User: Which surface of Blc, an outer membrane lipoprotein from Bordetella, does this nanobody cover?

Target: MPRHFVCTLLAALGLAGLAHAAPPPKAVAIDPQRYAGKWYEIARLPTPLQRRCVGDVTVEYTVAPQSALHIDNRCRTKHGDVAAMSGLAVPREQAAGAQYRAEFLQPTPDYWIIGLDSEYRWAVVGSPDRKTLWILSRTPQLPASLLEQARQAARAQGYRLDELRYTPQR

Starting binder: QVQLVESGGGLVQPGGSLRLSCAASGFTISTKLMIWVRQAPGKGPEWIAYILGDISFIRDDSTKGRFTISRDNAKNTLYLQMTSLKPEDTALYYCARRKRRQRNKLYRGPGTQVTVSS

Folding the sequences together gives this model.
């Protein structure tokens, strides 16, 4: 059997392998003091973590020691009361950009900031496996041009937005 | 084999102080995220404080100025120092850690009752 056939097969397998691999998303650098404070959820990919939330979803970040962030998530339920869930975002040592391990009472995805407006008007947060995503805003409504920038940042990082749900805010 | 045992609760008047303890066995508490949770009658559990390594945090400003979380690694014991206690602090207090990252279950103790009577 000629060795030329083996070389052709290896090249084909190499191309197929590259077609299946996707690079991980890239976290961006943040200033934790500027990032801290209240954010409104504008949109999300569906998640069981928020199945009880019908709107008015907010997250408040507080700077904790060693560049960690305290996370206070709140939402309105269908019964009109407020549900809350707190946890800690612990930075990965020597990570490029804002890569956090999420520490909550219940299992949660890791927390990477994968897009950030230069003026901190919007942020895109996603899990490294691309199964979860949030678009956050300093205001309860995000102007259409800024929203498109946030959506483009998520798409550029390989997140699928066809099931993105927009969060009612009052 | 993992055990958490809380102590230090009791009946106290408003403005009083208590120090809660959580003695841990079967694991080294300095290596885990440790949490204080309280549950008032008829309400869901409320995460109030946590510590991981040298990172610690009290959930909100009303408890931050009154409560302090700490750990004694030699005794494998977690503490919650509470001051300026109010009737709304009345609850069962327990410490916890997550059993496994992929499980939605906690190791927790039986808790210690804090009652602040007006």
């Amino acid at each position: 059997m000629p060795r030329h056939f083996v070389c052709t097969l290896l090249a084909a397998l190499g191309l197929a392998g590259l077609a299946h691999a996707a690079p991980p998303p890239k976290a961006v650098a943040i200033d934790p003091q500027r990032y801290a404070g209240k954010w409104y959820e504008i949109a999300r990919l569906p998640t069981p973590l928020q199945r009880r939330c019908v709107g008015d979803v907010t997250v408040e970040y507080t700077v904790a020691p060693q560049s960690a962030l305290h996370i206070d998530n709140r939402c309105r339920t269908k019964h009109g009361d407020v549900a809350a869930m707190s946890g800690l975002a612990v930075p990965r040592e020597q990570a490029a950009g804002a890569q956090y391990r999420a520490e909550f009472l219940q299992p949660t995805p890791d927390y990477w900031i994968i897009g950030l407006d230069s003026e901190y008007r919007w942020a895109v947060v996603g899990s490294p496996d691309r199964k979860t995503l949030w678009i956050l805003s300093r205001t309860p409504q995000l102007p259409a041009s800024l929203l498109e920038q946030a959506r483009q940042a998520a798409r550029a990082q390989g997140y699928r937005l066809d099931e993105l749900r927009y969060t009612p805010q009052r | 084999q993992v055990q958490l045992v809380e102590s230090g609760g009791g009946l106290v008047q408003p403005g009083g102080s208590l120090r809660l303890s959580c003695a841990a066995s079967g694991f080294t508490i300095s290596t885990k995220l440790m949490i204080w949770v309280r549950q008032a009658p008829g309400k869901g559990p409320e995460w109030i404080a946590y510590i991981l390594g040298d990172i610690s945090f009290i959930r909100d400003d009303s408890t931050k100025g009154r409560f302090t979380i700490s750990r004694d690694n030699a005794k494998n014991t977690l503490y919650l120092q509470m001051t300026s206690l109010k009737p709304e602090d009345t609850a069962l207090y327990y410490c916890a850690r997550r059993k496994r990252r992929q499980r939605n279950k906690l190791y927790r103790g039986p808790g210690t009752q804090v009652t602040v009577s007006s």

Model: It covers strands bearing target H70, S86, L88 and E103, plus the loop from F104 to P107. Every structure and binding effect here is a computed prediction, not a measurement. Numbering is sequential along each chain, with no antibody scheme. Swaps are made in the binder's parent sequence, meaning the best design so far.

User: Does swapping L to Q at position 52 change the binder's hold?

Model: Yes, it is predicted to lose hold. Binder L52, in CDR2, rests against target V90, a nonpolar contact that glutamine probably suits less well. The variant has no reliable pose.

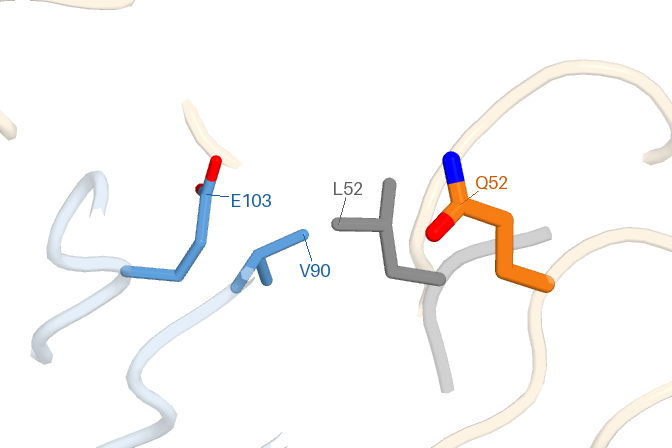
L to Q at position 52, with the old side chain gray, the new one orange, and target V90 and E103 blue. Dashes in these pictures mark polar contacts in a single prediction; the text goes by what most predictions agree on, which may be fewer bonds.

User: Do R to S at position 59, R to Y at 98 and N to I at 104 make a stronger partner?

Model: No, a weaker one is predicted. In the parent, binder R59 hydrogen-bonds to target S86, R98 forms a salt bridge with target E103, and N104 meets target P107. With the variant's placement uncertain, no single loss can be blamed.

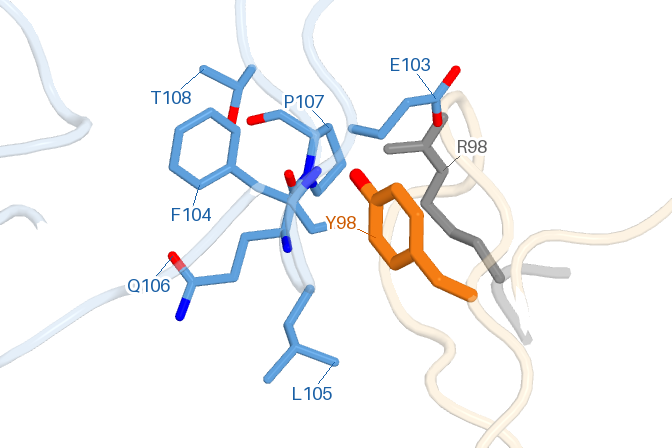
R to Y at position 98, with target E103 through T108.

User: How do R to Y at position 59, R to K at 98 and R to M at 101 affect binding strength?

Model: Computed strength decreases, and no dependable pose emerges. Binder R101 has no stable contact to lose, so the cost may lie in replacing the other two arginines, although lysine keeps the charge.

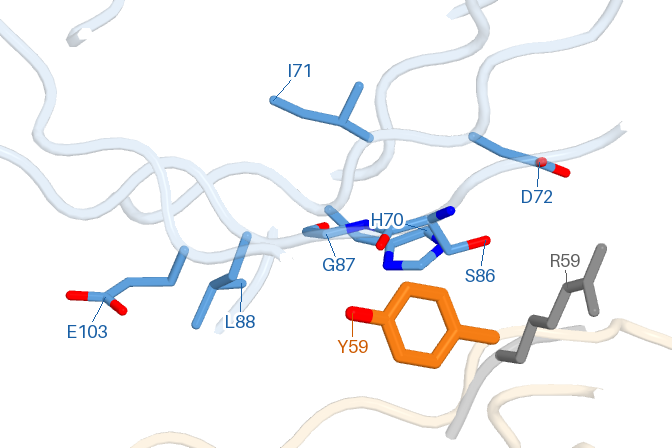
R to Y at position 59, overlaid on the parent's pose, with target H70, D72 and S86.

User: Could L to F at position 33 weaken the interaction?

Model: Unlikely; it is predicted to strengthen it, and this variant becomes the parent sequence. In CDR1, binder L33 touches only target E103, while the larger aromatic ring also reaches target F104, probably filling the space better. Binder R98 also gains contact with target L105 and Q106.

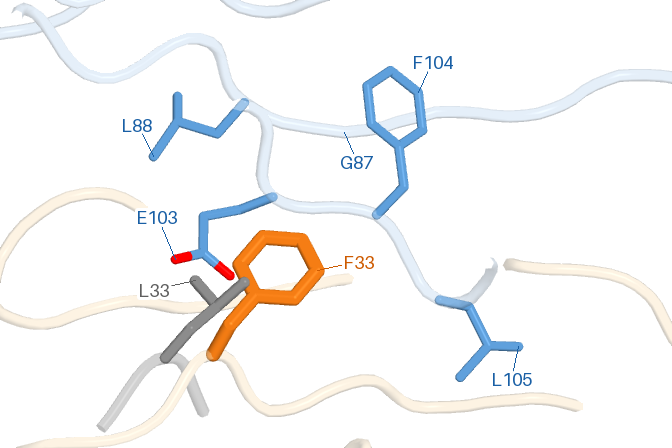
L to F at position 33, with target E103 and F104.

User: I to S at position 55: tighter, looser or the same?

Model: Far looser, by prediction. Binder I55 lies against target P65 and L88, nonpolar surface that a small polar serine probably cannot cover. The variant cannot be placed reliably.

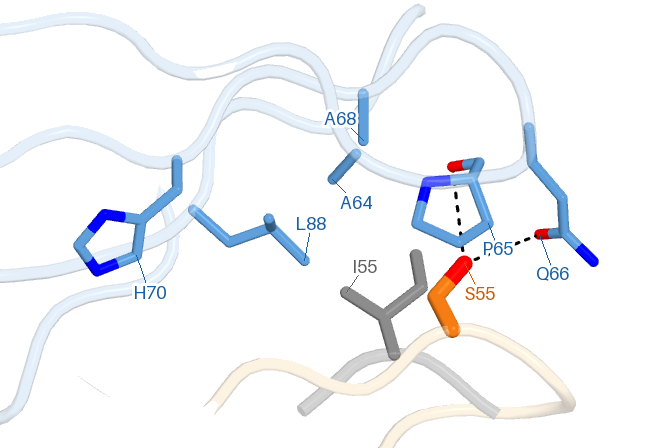
I to S at position 55, with target P65 and L88.

User: Does the hold change with F to L at position 33, I to S at 55 and F to R at 57?

Model: Yes, the modelled hold weakens. Binder L33 gives up target F104, and S55 gives up target P65. Binder R57 stays against target H70 and adds a salt bridge to D72, which may soften those losses.

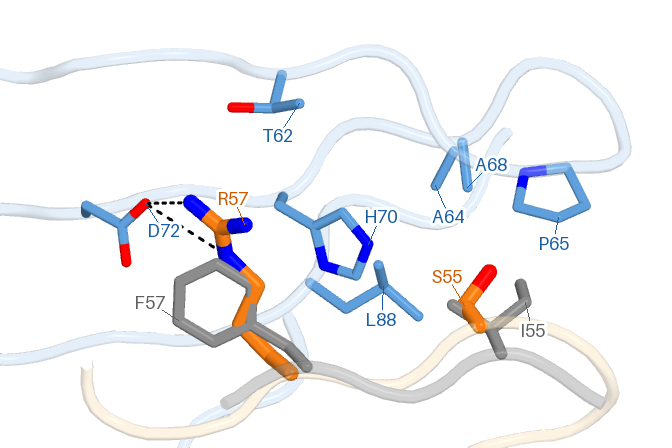
I to S at position 55 and F to R at 57, with target P65, H70, D72 and L88.

User: Does A to E at position 96 give the target a stronger partner?

Model: No, a much weaker one is expected, with no clear pose. Binder A96, in CDR3, just grazes target L105, so glutamate may force bulk and charge against a nonpolar side chain.

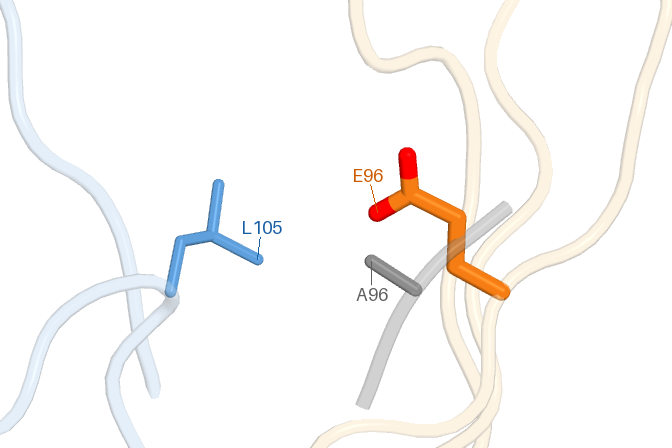
A to E at position 96, with target L105.

User: What is the impact of I to D at position 55 and R to Q at 101?

Model: Predicted binding strength falls sharply, and the pose is unresolved. Aspartate brings charge to the nonpolar patch under binder I55. Binder R101, despite lying against the target's own R101, has a salt bridge to target D110 that glutamine cannot make. Either swap could matter.

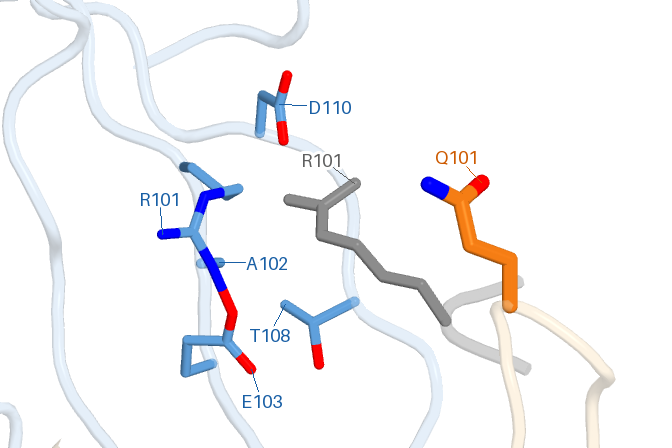
R to Q at position 101, overlaid on the parent's pose, with target R101 and D110.

User: Could L to Y at position 52 and I to S at 55 weaken the interaction?

Model: Yes, a large weakening is predicted, without a trustworthy pose. Both parent residues touch target L88. The serine swap is very costly alone, so this says little about tyrosine.

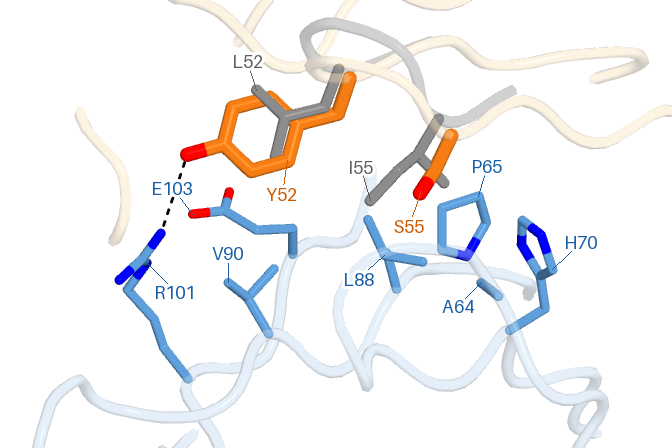
L to Y at position 52 and I to S at 55, with target P65, L88 and V90.

User: What is the verdict on F to Q at position 33, R to P at 98 and R to E at 101?

Model: Much looser in the prediction, with no settled placement. The swaps remove binder F33's ring from target F104, R98's hydrogen bond to that residue's backbone, and R101's pairing with target D110. Proline may also distort CDR3.

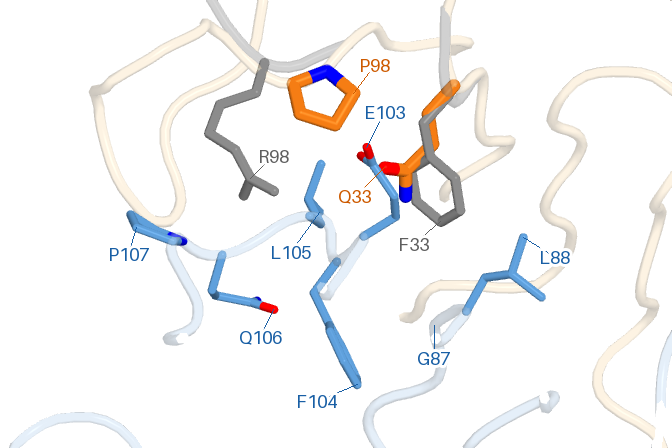
F to Q at position 33 and R to P at 98, overlaid on the parent's pose, with target E103 through P107.

User: Does the binder hold differently with Y to Q at position 50, R to E at 101 and R to I at 103?

Model: Yes, it is predicted to hold better, and all three swaps carry forward. Binder Q50 gives up tyrosine's broad packing but hydrogen-bonds to target H70 and S86, while E101 has no lasting contact. Binder I103 settles onto target P107, which arginine only brushes. That nonpolar fit may help, though its effect is not isolated.

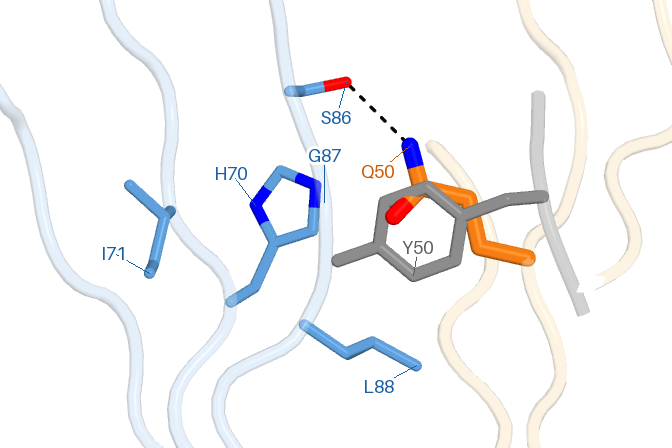
Y to Q at position 50, with target H70 and S86.

User: Do Q to Y at position 50 and F to K at 57 make a stronger partner?

Model: Yes, a stronger one as modelled, and it becomes the parent sequence. Binder Y50 again spreads over target H70 and S86 through L88. Binder K57 keeps target H70 and trades contacts with T62 and A64 for a salt bridge to D72. Both packing and charge pairing may contribute.

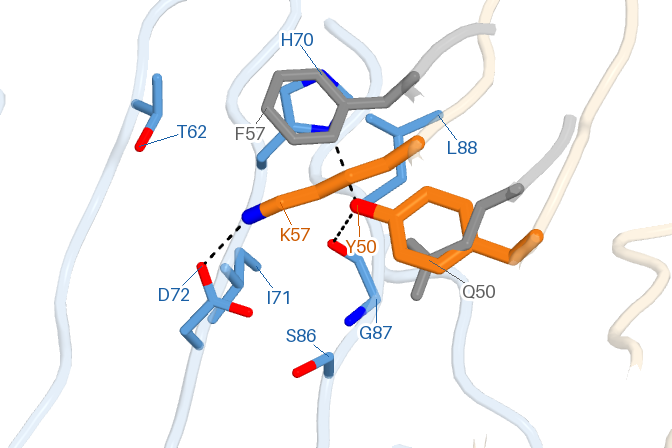
Q to Y at position 50 and F to K at 57, with target H70, D72 and L88.

User: What do R to L at position 59 and I to V at 103 do to binding strength?

Model: Computed strength drops steeply, and the binder shifts. The shorter V103 only skims target P107. Replacing binder R59 removes a like charge near target R74, yet binder D61 loses its salt bridge to that same arginine.

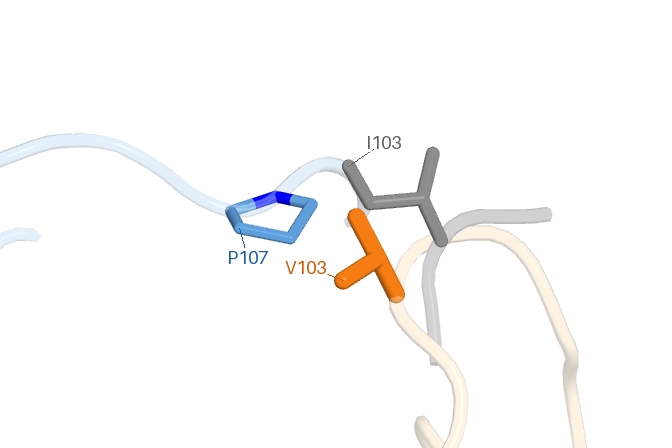
I to V at position 103, with the parent overlaid on the variant's pose beside target P107.

User: Could S to H at position 56, R to I at 98 and I to Y at 103 weaken binding?

Model: Yes, severely by prediction, and the pose moves. Binder position 56 still hardly meets target H70, and Y103 keeps target P107. Binder I98 loses arginine's salt bridge to target E103 and hydrogen bond to the F104 backbone, a plausible but unproven cause.

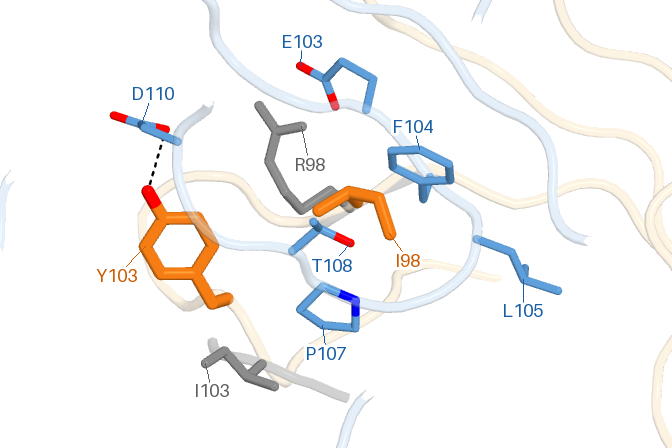
R to I at position 98 and I to Y at 103, with the parent overlaid on the variant's pose beside target E103, F104 and P107.

User: I to N at position 55, R to Y at 98 and I to M at 103: tighter, looser or the same?

Model: Far looser, as computed. In a shifted pose, binder N55 leaves the patch around target P65, M103 leaves target P107, and Y98 merely grazes target L105. Three anchors seem to give way together.

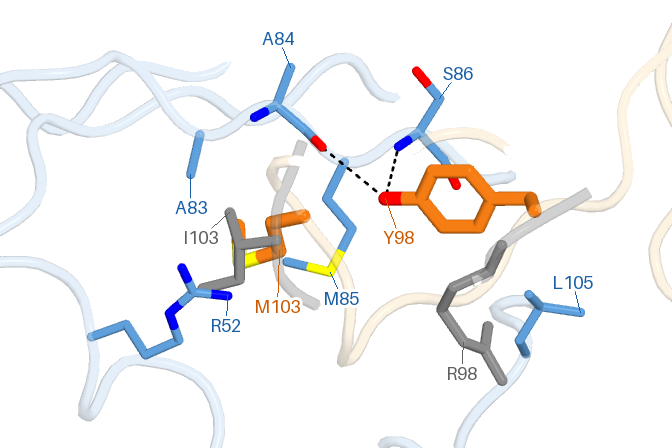
R to Y at position 98 and I to M at 103, with the parent overlaid on the variant's pose beside target M85, S86 and L105.

User: Is the hold different with F to L at position 33, I to E at 55 and E to G at 101?

Model: Yes, the predicted hold is much poorer, and the pose uncertain. Binder E101 has no regular partner, so the likelier costs are losing F33's ring and bringing charge near target P65 and L88.

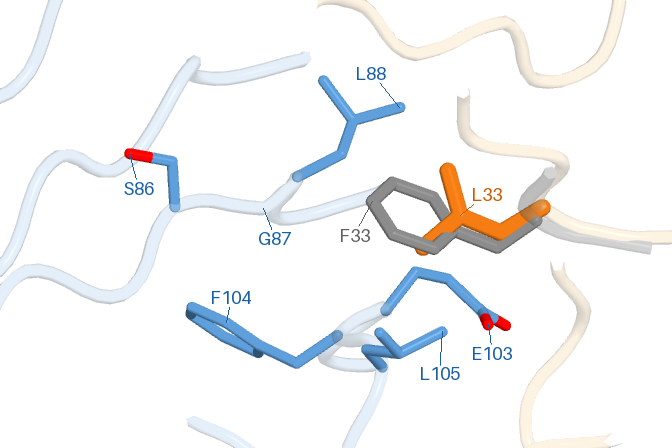
F to L at position 33, overlaid on the parent's pose, with target G87, E103 and F104.

User: Do Y to N at position 50, K to R at 57 and E to I at 101 give a stronger partner?

Model: Yes, a stronger one is predicted, and the swaps are kept. Binder N50 replaces tyrosine's packing with a hydrogen bond to target S86. Binder R57 exchanges the bridge to target D72 for a hydrogen bond to the I71 backbone, and I101 brushes target P107. Binder F33 gains target L88 and A96 gains target L105, but R98 loses its salt bridge and hydrogen bond, so the contacts do not clearly explain the gain.

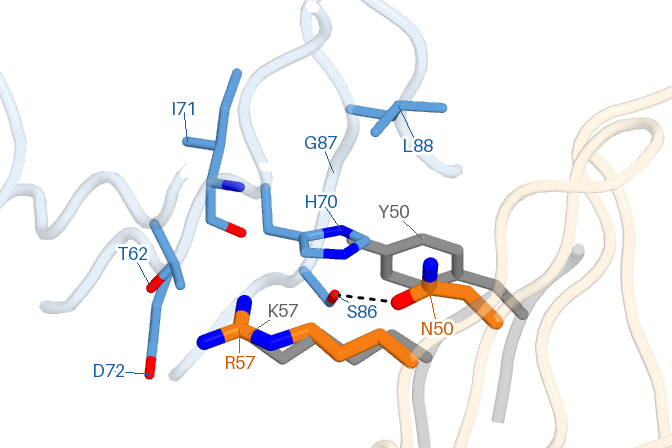
Y to N at position 50 and K to R at 57, with target H70, I71, D72 and S86.

User: Which design is best overall, and what does this target want?

Model: That last variant, predicted to bind far better than the start: QVQLVESGGGLVQPGGSLRLSCAASGFTISTKFMIWVRQAPGKGPEWIANILGDISRIRDDSTKGRFTISRDNAKNTLYLQMTSLKPEDTALYYCARRKRIQINKLYRGPGTQVTVSS

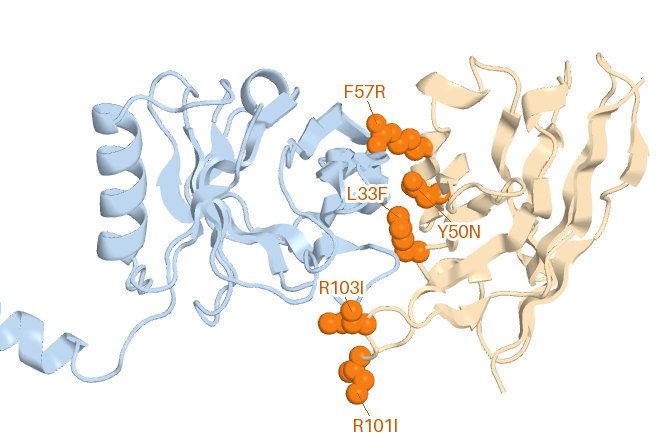
The final complex, target pale blue and binder pale orange, with side chains that differ from the start as orange spheres.

The predictions favor an aromatic ring at binder position 33 against target E103 and F104, the only gain traced to a single swap. They favor nonpolar side chains at binder 52 and 55 over the target's L88 and P65 patch, and a small one at 96 beside target L105.

Combined swaps suggest, less firmly, isoleucine at binder 103 on target P107, arginine at 98 along the same loop, a hydrogen-bonding residue at 50 near target S86, and a long basic one at 57 on target H70. In the binder's framework, W47 covers target A84 through S86 and D61 pairs with target R74, though neither is varied.

The predictions disfavor polar or acidic residues at binder 55, glutamine at 52 and glutamate at 96. Every variant replacing binder R59 or R98 also fares worse, though always alongside other swaps.